Scientist: How does a nanobody grip a surface where oily side chains, which need shelter from water, lie among charged ones, which need polar partners?

Colleague: That is the problem at this largely helical site on phosphohistidine phosphatase from Cocleimonas. The complexes are computer models, so every contact and binding outcome is a prediction, with nothing measured.

Scientist: The target sequence is: MKTIYLARHAKSSWNSNAETDFDRPLSSRGEADAKRVGEEMLNRGWLPQKAISSPAIRAKQTSKILCSELNYPIESIQWNSEIYSAYTVTLLHVLTNIDETIDSVMLLGHNPAMEDLLVHLCGFAETHQYKQSNGKLFTTANVVKINADVSWKNLMMHHADLTAMLRPKELDS

The starting nanobody is: QVQLQESGGGLVQAGGSLRLSCAASGNISSDASMGWYRQAPGKEREFVAAIFLFGRTDYADSVKGRFTISRDNAKNTVYLQMNSLKPEDTAVYYCASNGYYYWGQGTQVTVSS

Backbone model:
Amino acid sequence: MKTIYLARHAKSSWNSNAETDFDRPLSSRGEADAKRVGEEMLNRGWLPQKAISSPAIRAKQTSKILCSELNYPIESIQWNSEIYSAYTVTLLHVLTNIDETIDSVMLLGHNPAMEDLLVHLCGFAETHQYKQSNGKLFTTANVVKINADVSWKNLMMHHADLTAMLRPKELDS
Amino acid sequence: QVQLQESGGGLVQAGGSLRLSCAASGNISSDASMGWYRQAPGKEREFVAAIFLFGRTDYADSVKGRFTISRDNAKNTVYLQMNSLKPEDTAVYYCASNGYYYWGQGTQVTVSS
Repeated sequence: MKTIYLARHAKSSWNSNAETDFDRPLSSRGEADAKRVGEEMLNRGWLPQKAISSPAIRAKQTSKILCSELNYPIESIQWNSEIYSAYTVTLLHVLTNIDETIDSVMLLGHNPAMEDLLVHLCGFAETHQYKQSNGKLFTTANVVKINADVSWKNLMMHHADLTAMLRPKELDS
Repeated sequence: QVQLQESGGGLVQAGGSLRLSCAASGNISSDASMGWYRQAPGKEREFVAAIFLFGRTDYADSVKGRFTISRDNAKNTVYLQMNSLKPEDTAVYYCASNGYYYWGQGTQVTVSS
């Protein structure tokens, strides 16, 4: 049994002094949302053995906040530049190359590729049940828990099970 | 930015066939998932069919055996072949790409009894 936590970076700022899209940071709302999501991951026992993230600043900030809340060493986060501009097949290859001794991973990246990866792994019928009332599935700071009953190297074609969707908006209840 | 344009809708008698097309343009990968949804008046939008990376397909139970999804990667176009159409297949058919991230405007399919 392999566990995958798919995470999308939190809300970024368009009013920053960043020179490039790569450098665009989180907004204050995004930072707060990431902290709340990390706290809830800890409360649920969502503790990845390995964290892999895009190095884009908004993703790096999100990953550092989540991992801080999870007591996961920041220096152990694996930064993978391919995730920043990835298509779905690239993200799948990141997962299929994980050492087989690892049983759980957090993968943090960007849409639309992260959402496409989610529907590729779990299918449209299963993911449709998690759509919000506004029609959106995988919004900023969301974390999805997925289980797959195969090795990492065999994940490419396997259907995986979506077990839960964590959203900052839903934590106020 | 991706734009999706559906075509091929129309009026058909029950038992007939239609072929829908969804042409994608813009910055889209040939490995993106693409799918069809439909919405009848006063009803929620429902899943119909999808095609994924490496040609894997998925269908709603109500259309299995009657509908076939296919993809032409050279044209960035997905097709929905609809056979043995029933009045309950009457709906606006929408194309989606990259999961639910991009949507087309929809094409009307009307199946008369």

Numbering runs sequentially along each chain, without an antibody scheme. Each design is compared with the reference, the best so far. What does F52Y do in the binder's CDR2 loop?

Colleague: It is predicted to bind better and becomes the reference. Phenylalanine rests against target V119, H120 and F124. Tyrosine stays against V119 and F124, trades H120 for G123, and hydrogen-bonds to the F124 backbone. Binder F54 also reaches target L92. The likely benefit is a polar anchor added without giving up the ring.

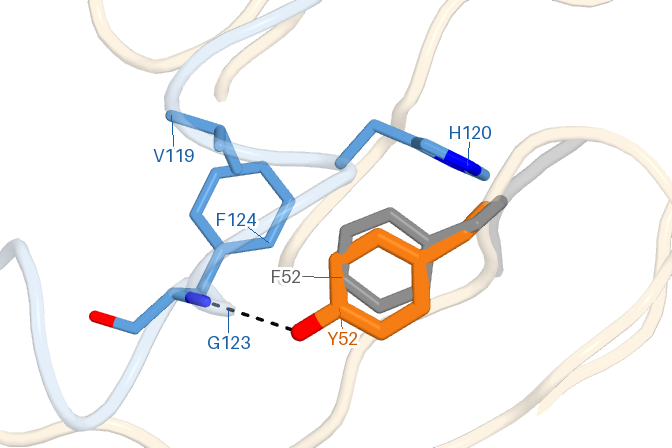
F52Y beside target V119, H120, G123 and F124, with the old side chain gray, the new one orange and target residues blue. Here and below, any dashes link polar atoms that lie close in one sampled model; a bond that most other predictions lack is treated as absent in the text.

Scientist: What about Y100P, in CDR3?

Colleague: That scores far below the reference. Tyrosine lies among target V119, F124, T127, H128, K131 and L137, and its backbone hydrogen-bonds to E115. Proline, lacking both the aromatic ring and a backbone NH, holds no stable contact. Binder S33 also loses its bonds to target D116, and new CDR2 contacts apparently cannot compensate.

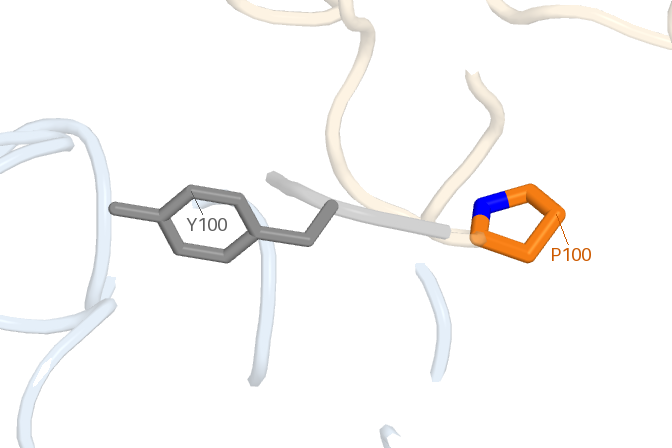
Y100P, with the old binder laid onto the new pose and no target residue close enough to draw.

Scientist: And S33I, in CDR1?

Colleague: It is predicted to be very damaging. Serine hydrogen-bonds to target D116 through both side chain and backbone. Isoleucine touches D116, H120 and F124 but loses those bonds, and binder Y100 loses its backbone bond to target E115. Putting hydrocarbon beside a carboxylate probably deprives the charge of a partner.

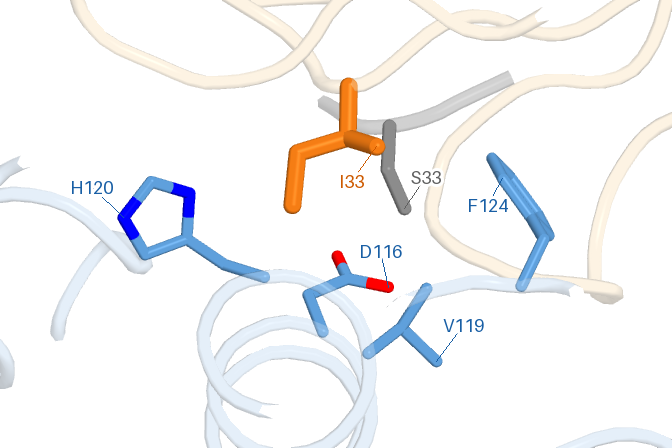
S33I beside target D116, V119, H120 and F124.

Scientist: How does Y52V fare?

Colleague: This design is predicted to bind much worse. Valine still touches target F124, but loses V119, G123 and the backbone hydrogen bond. Hydrophobic character seems insufficient without tyrosine's reach.

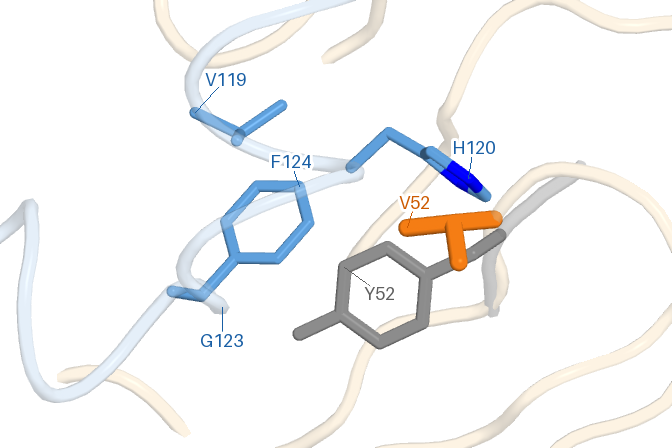
Y52V beside target V119, H120, G123 and F124.

Scientist: What happens with Y52S?

Colleague: It scores far below the reference. Serine only grazes target H120, giving up tyrosine's contacts with V119, G123 and F124. It has a hydroxyl too, but presumably holds it too close to the binder's own backbone to make the same bond.

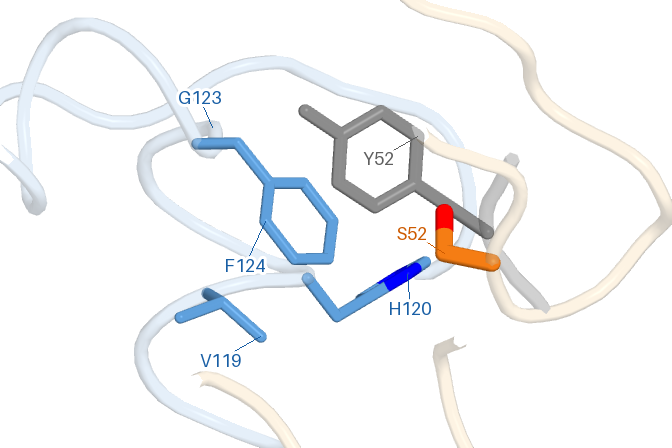
Y52S beside target V119, H120, G123 and F124.

Scientist: And Y52P?

Colleague: Proline is predicted to be severely damaging. It just brushes target H120, and tyrosine's packing and hydrogen bond are gone. It may also constrain the loop, though the missing ring could be explanation enough.

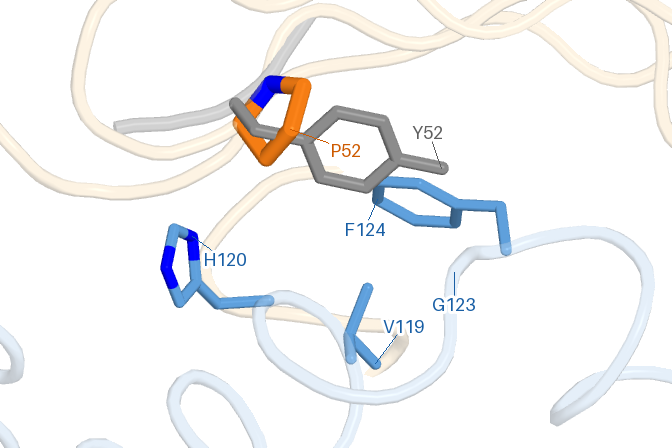
Y52P beside target V119, H120, G123 and F124.

Scientist: What does Y102W do in CDR3?

Colleague: It is predicted to bind worse. Tyrosine lies against target P112, a common pairing of aromatic and proline rings. Tryptophan finds no lasting contact, although binder L53 gains one with target T88. The larger ring system may not fit in the same orientation.

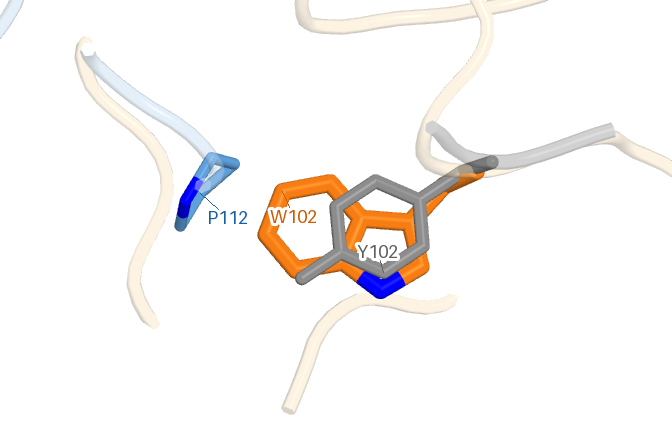
Y102W beside target P112.

Scientist: Suppose A32L in CDR1 comes together with R56M in CDR2?

Colleague: The pair scores below the reference. Alanine grazes target D116, whereas leucine has no steady partner. Methionine keeps arginine's contact with target M157 and adds H159. Meanwhile binder S33 loses its bonds to D116 and its contact with F124. That loss could explain the result, but neither edit can be blamed individually.

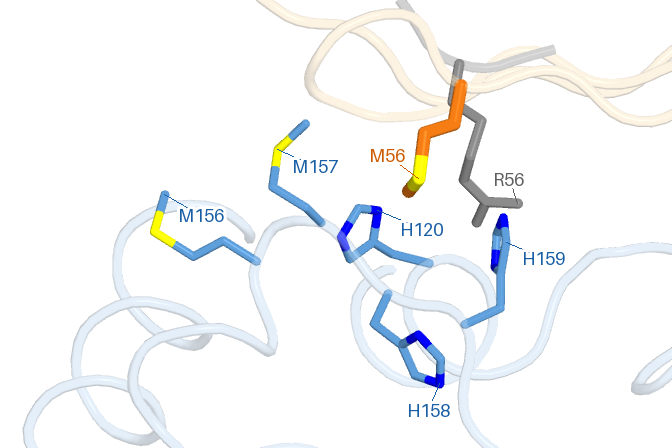
R56M beside target H120, M156, M157, H158 and H159.

Scientist: How about Y52Q?

Colleague: It is predicted to bind far worse. Glutamine touches target F124 and hydrogen-bonds to the V119 backbone instead of F124's, but loses the packing against V119 and G123. Binder F54 also leaves target L92. A hydrogen bond on a flexible chain seems a poor substitute for one on a broad, rigid ring.

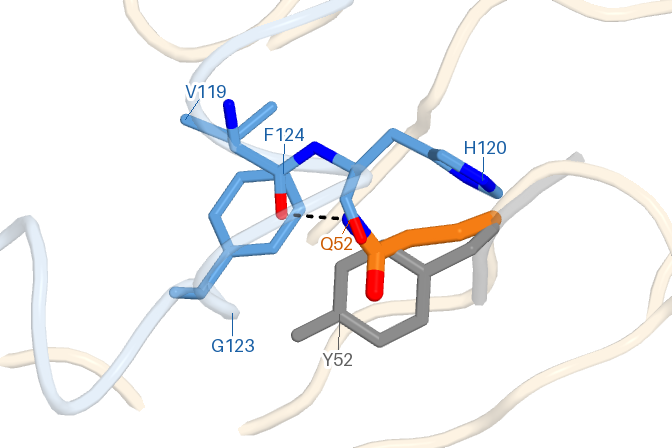
Y52Q beside target V119, H120, G123 and F124.

Scientist: What comes of S33T?

Colleague: This edit is predicted to be advantageous, so it joins Y52 in the reference. Threonine preserves serine's bonds to target D116 and its contact with F124, while adding packing against D116, V119 and H120. Isoleucine is also branched but lacks the hydroxyl, which suggests that extra carbon helps provided the aspartate keeps its partner.

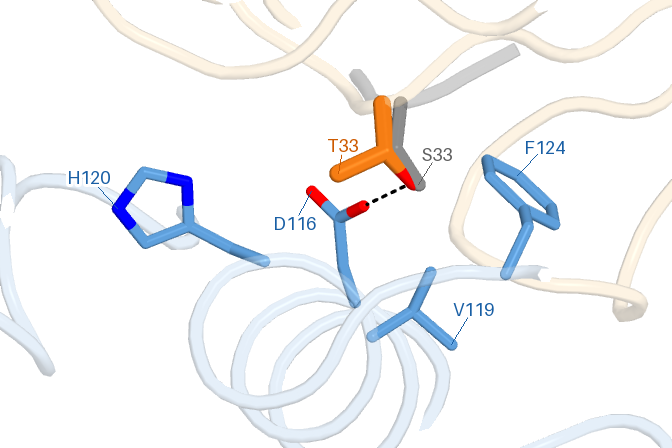
S33T beside target D116, V119, H120 and F124.

Scientist: And L53Q in CDR2, combined with Y100L?

Colleague: Together they are predicted to bind worse. Glutamine gains a hydrogen bond to target D116, but loses leucine's contact with V89 and its backbone bond to H120. At 100, leucine keeps target E115, F124, K131 and L137, but gives up V119, T127 and H128. Both edits shed packing, so either could be responsible.

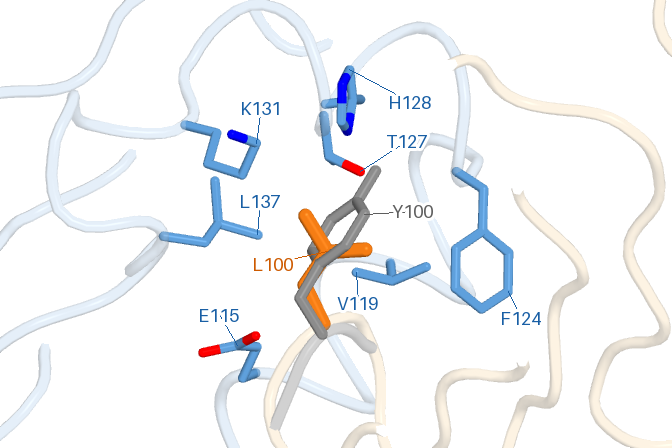
Y100L beside target E115, V119, F124, T127, H128, K131 and L137.

Scientist: What is the effect of F54Y, in CDR2?

Colleague: It is predicted to be tolerated, scoring about level with the reference, which keeps F54. Phenylalanine touches target L92, M156 and M157, and tyrosine retains only the methionines. The hydroxyl finds no hydrogen bond, so it appears to offer little here.

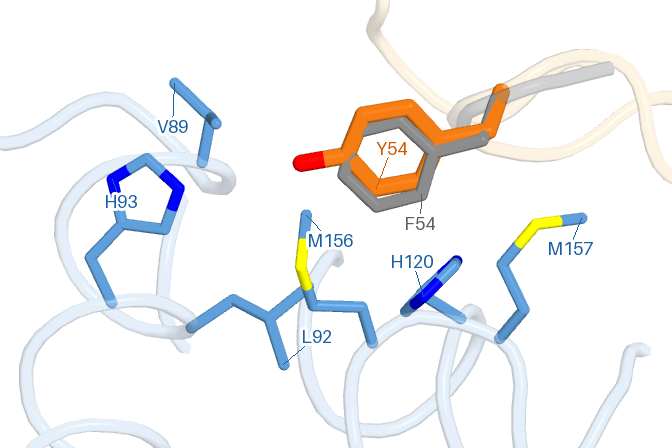
F54Y beside target V89, L92, H120, M156 and M157.

Scientist: And F54E?

Colleague: Glutamate scores below the reference. It keeps target M157 but loses L92 and M156. A carboxylate is costly to strip of water, and this oily patch probably gives little in return, whereas either aromatic ring can cover the methionines.

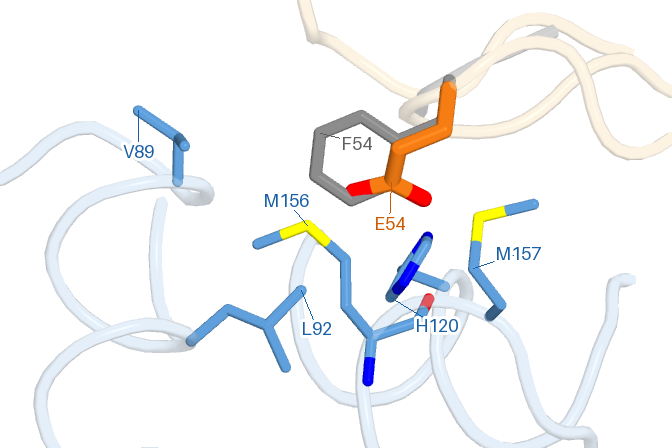
F54E beside target V89, L92, H120, M156 and M157.

Scientist: Where does L53N land?

Colleague: Far below the reference. Like glutamine, asparagine touches target T88 and H120 and hydrogen-bonds to D116, while losing V89 and the backbone bond to H120. Here the edit stands alone, suggesting that leucine's nonpolar fit is worth more than another bond to the aspartate.

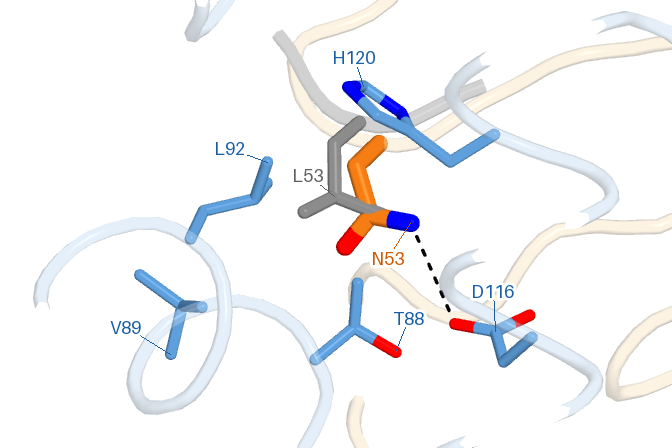
L53N beside target T88, V89, L92, D116 and H120.

Scientist: What about M34R in CDR1 together with Y100F?

Colleague: This design is predicted to bind better, and both edits enter the reference. Residue 34 only skims target F124, as either methionine or arginine. Phenylalanine keeps the backbone bond to target E115 and lies against F124, T127, H128, K131 and L137. It loses V119 and tyrosine's other hydrogen bonds, and binder N27 loses its bond to target Y87. These contacts do not explain the gain, and neither edit can take sole credit.

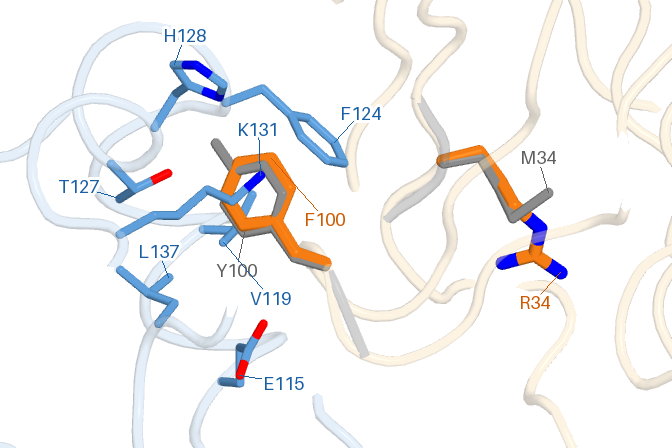
Y100F, made with M34R, beside target E115, F124, T127, H128, K131 and L137.

Scientist: How does F100W compare?

Colleague: It is predicted to be damaging. Tryptophan keeps most of phenylalanine's contacts, including the bond to target E115, but loses T127. Binder L53 also loses its backbone bond to target H120. The extra bulk may nudge the nanobody out of its fit.

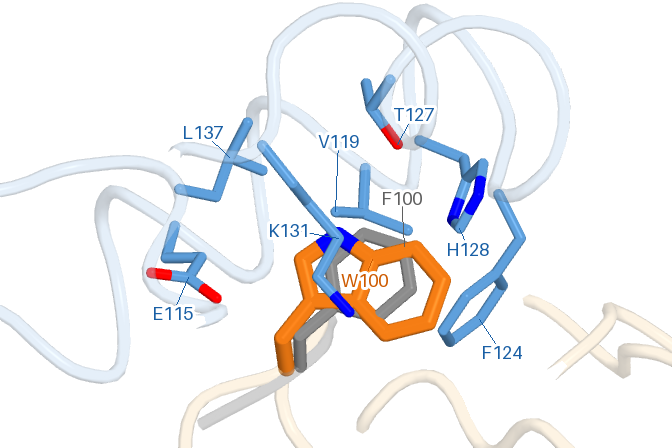
F100W beside target E115, F124, T127, H128, K131 and L137.

Scientist: And Y102F?

Colleague: Predicted binding is essentially unchanged, and the reference keeps Y102. Both rings rest against target P112, so the hydroxyl seems dispensable. Given the tryptophan result, ring size appears to matter more.

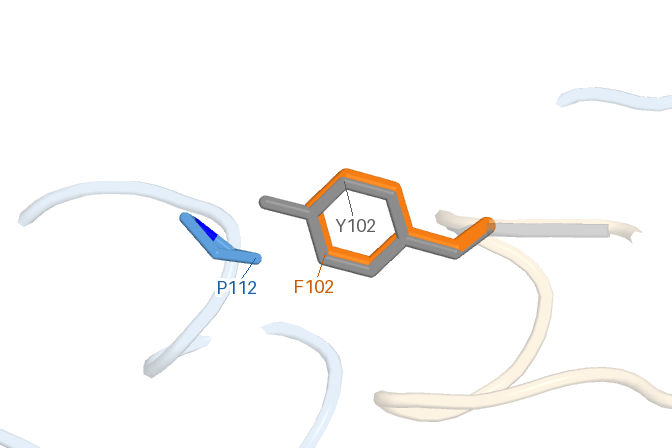
Y102F beside target P112.

Scientist: What does F100P do?

Colleague: It is predicted to bind worse. Proline touches target E115, K131 and L137, but loses F124, T127 and H128, and cannot donate the backbone bond to E115. Binder R45 gains a backbone bond to target H128, while L53 loses its bond to H120. As with Y100P, losing both ring and NH is the likely cost.

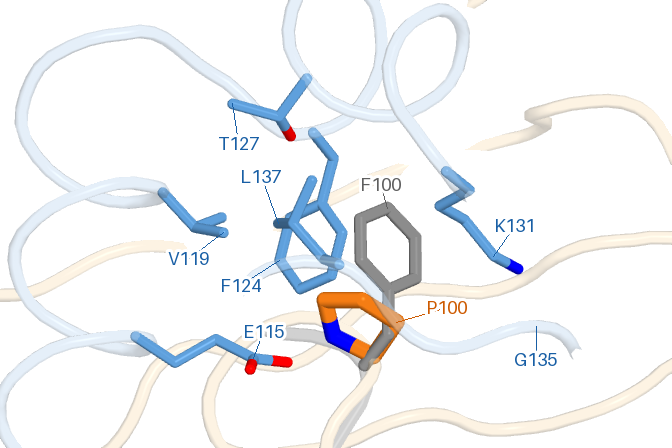
F100P beside target E115, F124, T127, K131 and L137.

Scientist: Which design is best overall?

Colleague: The one carrying S33T, M34R, F52Y and Y100F. It is predicted to bind far better than the starting nanobody, with a confidently modelled interface.

Its sequence is: QVQLQESGGGLVQAGGSLRLSCAASGNISSDATRGWYRQAPGKEREFVAAIYLFGRTDYADSVKGRFTISRDNAKNTVYLQMNSLKPEDTAVYYCASNGFYYWGQGTQVTVSS

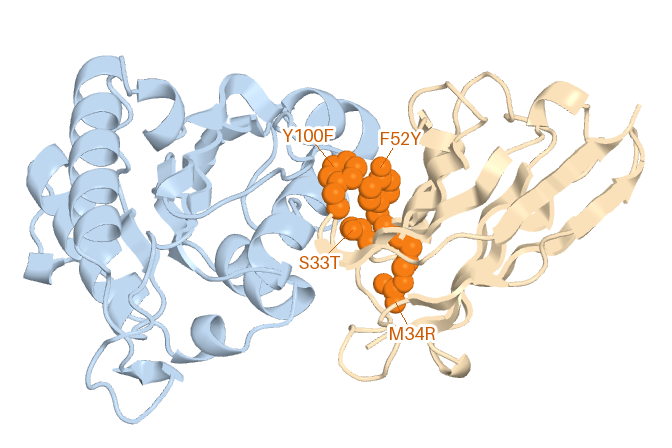
The whole final complex, with the target pale blue, the binder pale orange and side chains that differ from the start as orange spheres.

Scientist: So what does this target want from a binder?

Colleague: The predictions favor covering target V119, H120 and F124 while satisfying the nearby acids. At binder position 33, that means a small hydroxyl-bearing residue for target D116, preferably threonine. At 52 they favor tyrosine, which combines ring packing with a bond to the target's F124 backbone. Position 100 suits a single aromatic ring and a backbone NH free to meet target E115, although phenylalanine's advantage over tyrosine is seen only alongside M34R.

Around that core, the models favor binder L53 against target V89, and phenylalanine or tyrosine at both 54, by target M156, and 102, by target P112. They argue against small or flexible replacements at 52, isoleucine at 33, amides at 53, negative charge at 54, proline at 100, and tryptophan at 100 or 102.